# Side-chain changes in a minibinder against a bacterial protein tyrosine phosphatase

The target was a bacterial protein tyrosine phosphatase with this sequence: MKDFMKRFHILVVCTGNICRSPMAERMLQHFMPEHFKEIVTVSSAGTDALHGNQATAFAVQAMKLYGIDISDHRARRLNRSMVAEADLILAMEQYHLKIIRVMKLFAAGKAHLLNRFDNSRKPCGVPDPMGGGLDLYTESAKLIHNCLEGFYVYLEERIDA

The starting design was an 83-residue minibinder: SRRLLEFAKVLKKFAKSKGIEKNEEKKEIFIGNASDLIAAFAKSDEPYAEQDIEYLKEIKELMKEGKIEEIIKILEKIIASLQ

Predicted starting complex, target first:
Amino acid sequence: MKDFMKRFHILVVCTGNICRSPMAERMLQHFMPEHFKEIVTVSSAGTDALHGNQATAFAVQAMKLYGIDISDHRARRLNRSMVAEADLILAMEQYHLKIIRVMKLFAAGKAHLLNRFDNSRKPCGVPDPMGGGLDLYTESAKLIHNCLEGFYVYLEERIDA
Amino acid sequence: SRRLLEFAKVLKKFAKSKGIEKNEEKKEIFIGNASDLIAAFAKSDEPYAEQDIEYLKEIKELMKEGKIEEIIKILEKIIASLQ
Repeated sequence: MKDFMKRFHILVVCTGNICRSPMAERMLQHFMPEHFKEIVTVSSAGTDALHGNQATAFAVQAMKLYGIDISDHRARRLNRSMVAEADLILAMEQYHLKIIRVMKLFAAGKAHLLNRFDNSRKPCGVPDPMGGGLDLYTESAKLIHNCLEGFYVYLEERIDA
Repeated sequence: SRRLLEFAKVLKKFAKSKGIEKNEEKKEIFIGNASDLIAAFAKSDEPYAEQDIEYLKEIKELMKEGKIEEIIKILEKIIASLQ
């Protein structure tokens, strides 16, 4: 019965939804453990996004290093409905967490910095590569990629609870 | 709990955001948050919960009309009731 199959939805948030959050969304989808692929979905949005904007050329280029094509990405502006419907929210910076909390006061418990899941470092956010060269975008993609293993461990515990 | 006081203060600060009276998206955020707070008061053991629920219903209607100064005064009453 389709109505009894519950999907677990992850929303990834940055500012423009053209750099960091499209990269993170697509990495999460691409590297998702097989047992989650039928029950976990991922989307992204930006707190100040222009609807329909493409990912930046450097973001598209950086993601090719992982064999992931994000050229079909289209930006979405974050709204309260997206926040309410997500089961888990992953933000790039503390500023994004503050906006999410304002949009829905009770969302704080399901919203986290993505890089808290990189056990090798203190969480301080994924810096915005906008205005930099390809090397900053590649570094941003690497920071995101480094969070995935710890995040999937967390996700196992979160869904089994 | 002290979370209700914290949330009421956040709602008051949001009501003061620039241009909210002419921004339908911000109004919808405020109204939705006020509705969530009503539900939280209904499940609480706060002594003034019934009164504060009626205040929250009132400020939802006032926000539709953009009457920000009245909303802030009412939120101050809610905040006082939680202290």

The site comprised target residues R77 and R80 and the stretch around V102 to F106, where a helix runs into a loop. On binder helix 1, F7 lay against target L105 and F106, V10 against L105, and F14 against V102. On binder helix 2, I29 met target M103 and A40 met F106.

Helix 2 also supplied the polar contacts. Binder E25 formed a salt bridge with target R77, and the backbone of binder G32 hydrogen-bonded to target R80. Binder N33 hydrogen-bonded to target R80 and to the backbone of V102 and L105, and also rested against L105. Binder D36 paired with target R80 and K104 while touching F106.

All structures and outcomes were computed, and none was checked by experiment. Each variant was built from and compared with the incumbent, the best design up to that point.

## Helix 1 and the target's hydrophobic loop

The first variant carried F7P, and predicted binding was much stronger. The phenylalanine had touched target L105 and F106, whereas the proline touched only F106. Proline is compact and restricts the backbone, so it may have let this part of helix 1 settle more favorably against the loop, although the contacts alone did not explain the gain. This variant became the incumbent.

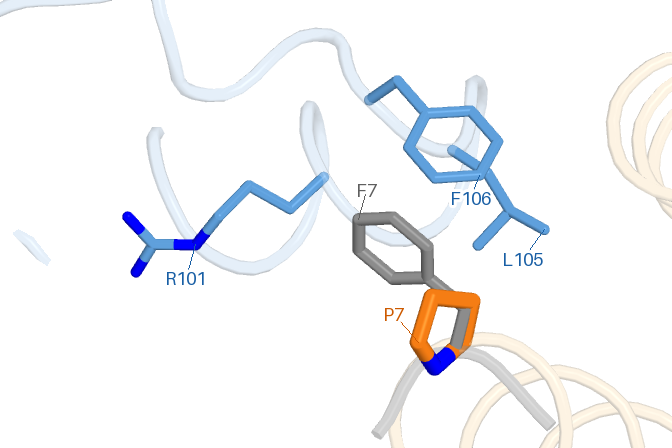
F7P beside target R101, L105 and F106, with the old side chain in gray, the new one in orange and target residues in blue. Throughout, dashed lines are the polar contacts of just the one model drawn; a bond that most other predictions lack is treated as absent in the text.

With P7L/E25M/L37H, predicted affinity fell sharply, and the binder could not be placed reliably. In the incumbent, P7 had contacted target F106, L37 had grazed it, and E25 had paired with target R77. Methionine cannot form that salt bridge, and histidine is more polar than leucine, but the loss could not be assigned to any one change.

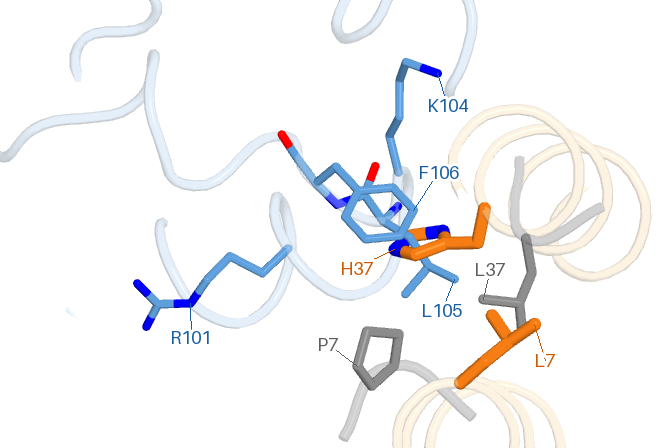
L37H and P7L laid onto the earlier design's pose, with target R101, K104, L105 and F106.

L11Y made the modelled interaction much weaker. Binder L11 had made no consistent target contact, yet its replacement left no dependable binding arrangement. The larger aromatic ring may have been hard to accommodate in this particular sequence, though the contacts gave no direct explanation.

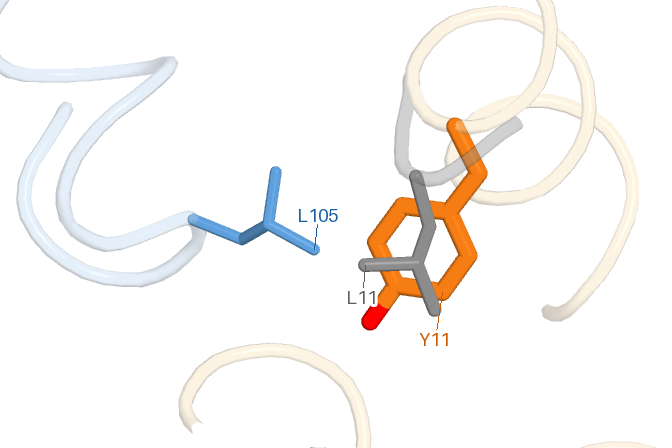
L11Y shown with target L105.

## Helix 2 along the basic patch and target F106

The variant E25D/E28H/I29Q had far weaker predicted binding, and its position on the target was uncertain. Previously, binder E25 had reached target R77, E28 had brushed R80, and I29 had rested on M103. Aspartate keeps the charge but shortens the reach, histidine removes an acid near an arginine, and glutamine puts a polar amide at a hydrophobic contact. Any of these could have contributed.

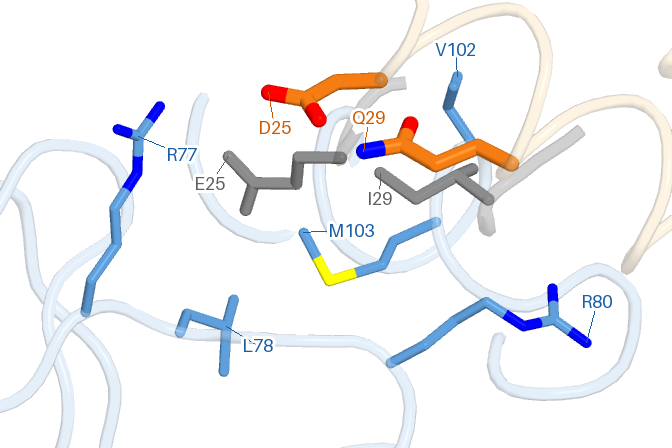
I29Q and E25D with target R77, L78, R80, V102 and M103.

For F14I/D36N/A40E, predicted affinity fell steeply, and no convincing complex emerged. The changes removed the aromatic ring beside target V102, neutralized the partner of target R80 and K104, and put a charge where alanine had met target F106. Each was a plausible cost, but their effects were not separated.

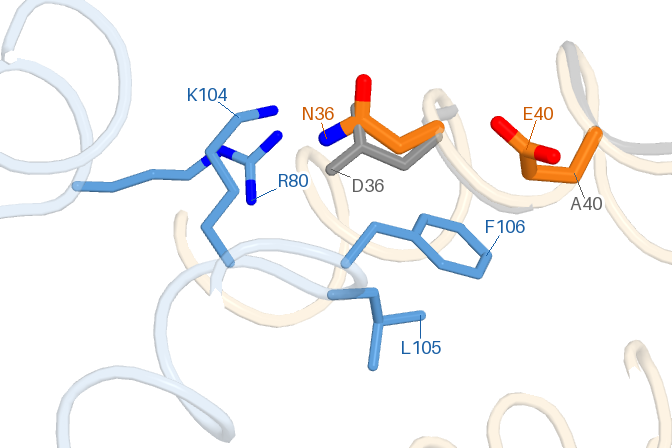
D36N and A40E superimposed on the earlier design's pose, with target R80, K104, L105 and F106.

A40Y weakened predicted binding. Like the alanine, the tyrosine lay against target F106. Elsewhere, binder L37 gained contact with target L105, while binder P7 lost its contact with F106. The bulkier side chain may have shifted how the loop sat between the helices, at the expense of helix 1.

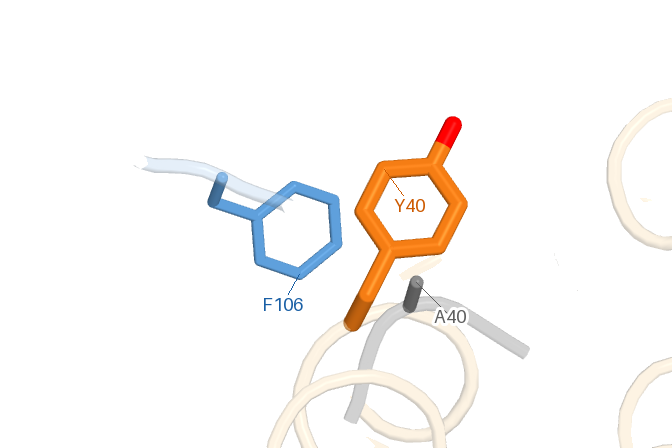
A40Y next to target F106.

## Positions away from the contact surface

With E46D, the modelled interaction got much weaker. Neither acid made a lasting target contact from this binder loop. Binder L37 gained contacts with target L105 and F106, and binder P7 again parted from F106. An indirect shift in the interface was possible, but the size of the loss remained unexplained.

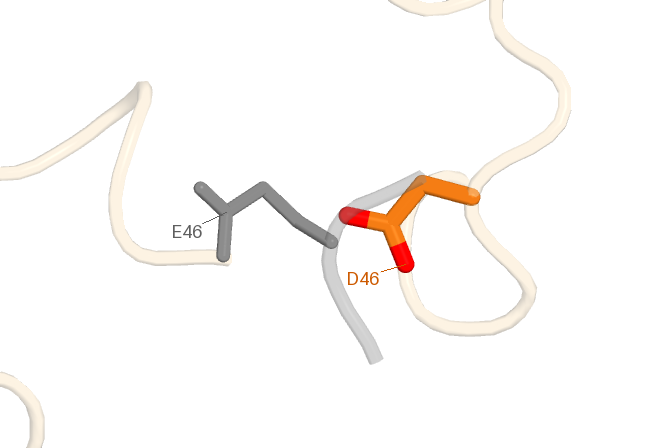
E46D with the old binder laid onto the new pose and no target residue near enough to draw.

K73S left predicted affinity essentially unchanged. This helix 4 position did not engage the target as either lysine or serine. Binder L37 gained contact with target F106 without evident benefit, and the change was not kept.

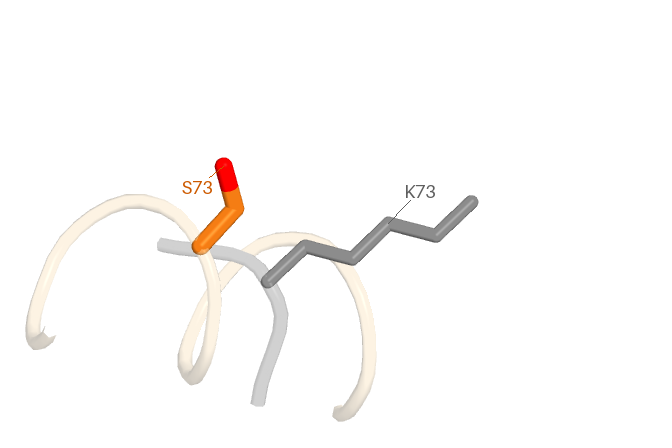
K73S, with no target residue within drawing range.

## Contacts around target R80 and V102 to F106

P7K lowered predicted affinity. Where the proline had met only target F106, the lysine lay along L105 and F106 and hydrogen-bonded to the L105 backbone. Both lysine and the original phenylalanine thus reached more of the loop than proline and fared worse. This suggested that proline's shape or backbone constraint mattered more than added contact.

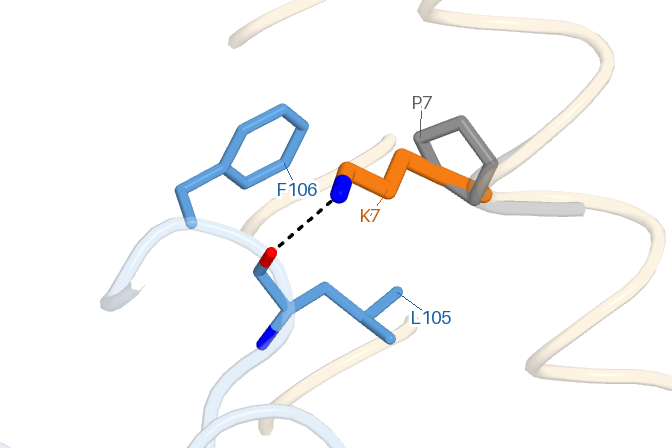
P7K alongside target L105 and F106.

In the I29Y variant, predicted binding was weaker. The tyrosine kept the isoleucine's contact with target M103 and also leaned on R80. Its ring may have fitted less well than a compact aliphatic side chain beside the polar network around that arginine.

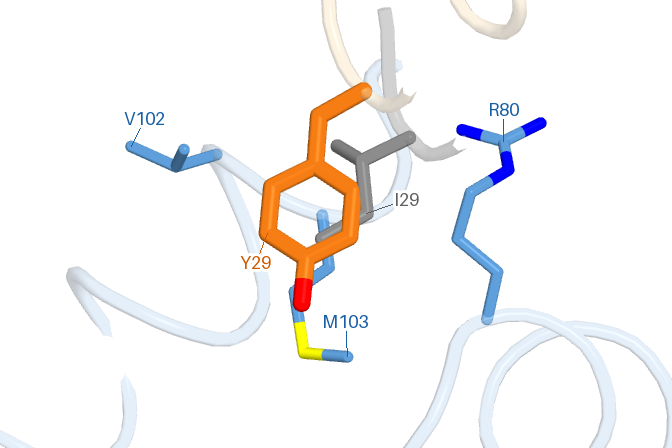
I29Y with target R80, V102 and M103.

E28Y/N33D/D36I greatly weakened the modelled interaction and left no trustworthy placement. Binder E28 had only skimmed target R80, but N33 and D36 had both bonded to it. Aspartate at 33 lacks the amide that can donate hydrogen bonds to the target backbone, and isoleucine at 36 cannot pair with target R80 or K104. Disruption of this network was a likely cause, though no change was isolated.

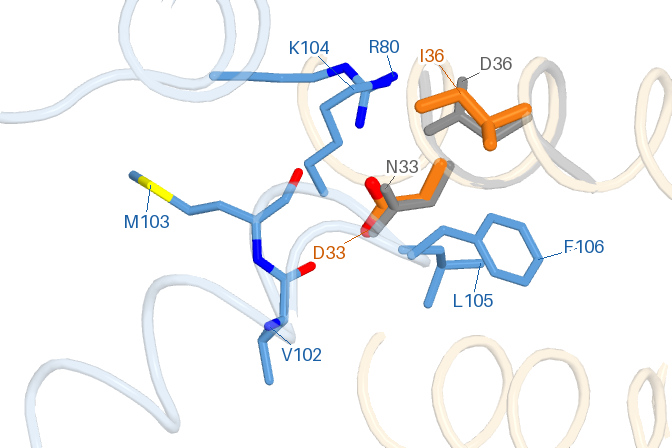
N33D and D36I placed on the earlier design's pose, with target R80 and V102 to F106.

After L37M, predicted affinity stayed about level. The leucine had made only glancing contact with target F106, whereas the flexible methionine settled against L105 and F106. The extra hydrophobic contact brought no clear advantage, and the incumbent kept leucine.

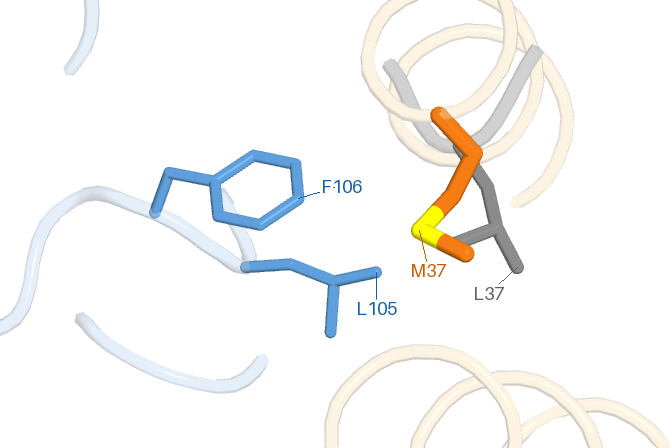
L37M beside target L105 and F106.

D36S caused a large fall in predicted affinity, and the complex was no longer well defined. The aspartate had formed salt bridges with target R80 and K104 and touched F106. Serine is shorter and uncharged, so this single change supported the inference that the basic pair needed a carboxylate here.

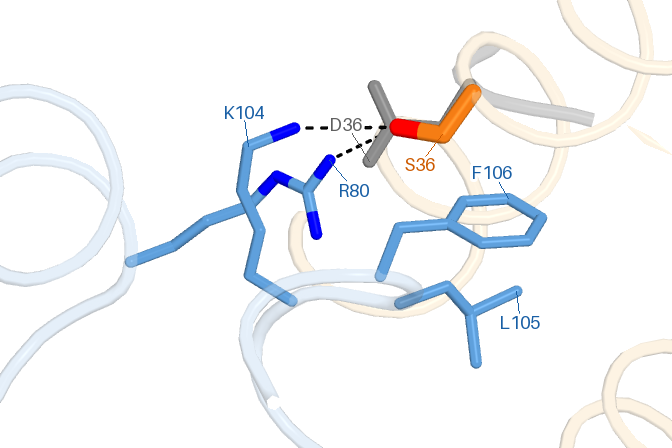
D36S with target R80, K104, L105 and F106.

With N33V, predicted binding was far weaker, and no reliable arrangement was found. The asparagine had linked target R80 and the backbone of V102 and L105 through hydrogen bonds. Valine is similar in size but has no side-chain donor or acceptor, which pointed to the amide as the important feature.

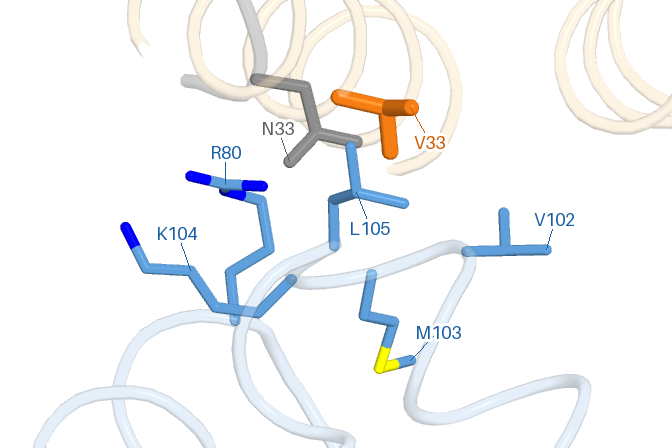
N33V with target R80 and V102 to L105.

## Helix 1 and its adjoining loop

The variant R3Y/L11Y/S17T showed stronger predicted binding and became the incumbent. None of the replaced residues had held a consistent target contact, and neither Y3 nor T17 made one, but Y11 now rested against target L105. Binder L4 also gained contact with target F106, I29 with R80, and L37 with L105. Since L11Y alone had been strongly unfavorable, R3Y, S17T or both probably altered the setting in which the ring sat. The gain belonged to the combination.

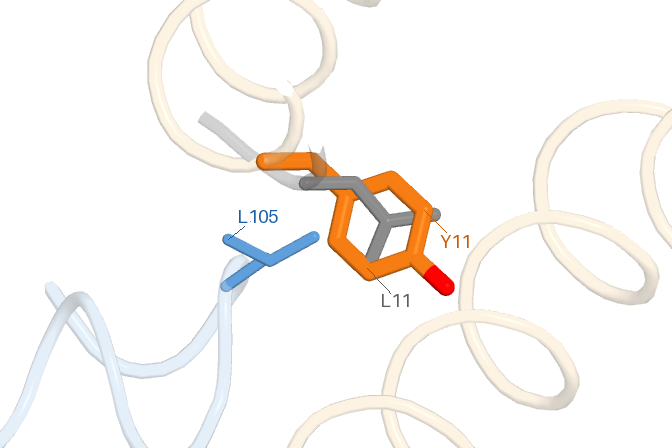
L11Y shown with target L105.

With A8L, predicted affinity rose, and the change was kept. Neither alanine nor leucine at this position steadily touched the target, so direct contact did not explain the result. Leucine may have improved packing within the binder and steadied helix 1.

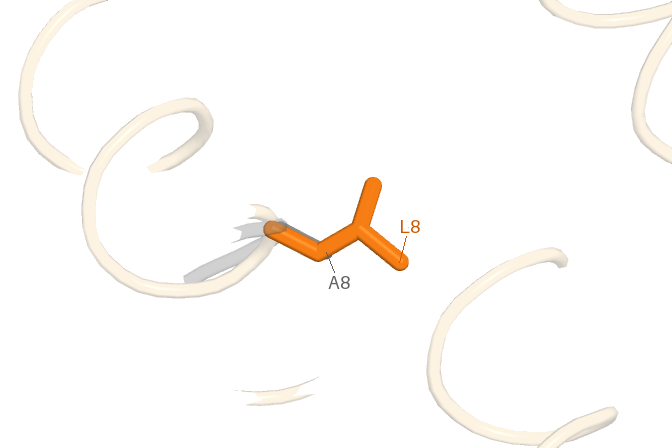
A8L, with no target residue close enough to show.

## The complete interface

The best design overall carried R3Y/F7P/A8L/L11Y/S17T and had this sequence: SRYLLEPLKVYKKFAKTKGIEKNEEKKEIFIGNASDLIAAFAKSDEPYAEQDIEYLKEIKELMKEGKIEEIIKILEKIIASLQ

Its predicted binding was much stronger than that of the starting design, and its interface was modelled with confidence. Binder Y3 now lay against target F106, V10 reached R101 as well as L105, and L37 met L105 and F106. The original salt bridges persisted. Binder N33 kept its hydrogen bonds to target R80 and the V102 backbone, but not to the L105 backbone. Binder K13 sat near the like-charged target K98, a possible liability that no variant tested.

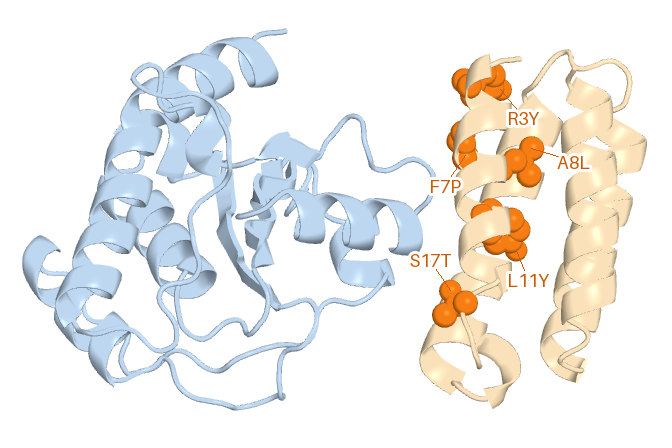
The final complex, with the target in pale blue, the binder in pale orange and side chains that differ from the start as orange spheres.

The predictions favored a binder that met the target's basic residues with polar groups from helix 2. The clearest requirements were an amide at binder position 33, facing target R80 and the nearby backbone, and a carboxylate at 36, facing R80 and K104. Glutamate at 25 complemented target R77, although it was only ever changed in combination. Around this polar center, the favored design surrounded target L105 and F106 with the aromatic and nonpolar side chains of binder Y3, P7, V10, Y11, L37 and A40, while F14 covered target V102 and I29 covered M103.

Proline was the best residue tried at binder position 7, leucine was preferred to alanine at 8, and tyrosine at 11 was favored only in the company of Y3 and T17. The predictions argued against removing the polar groups at 33 or 36, placing bulky tyrosine at 29 or 40, and shortening E46 despite its distance from the target. They also gave no reason to accept a change merely because it added contacts.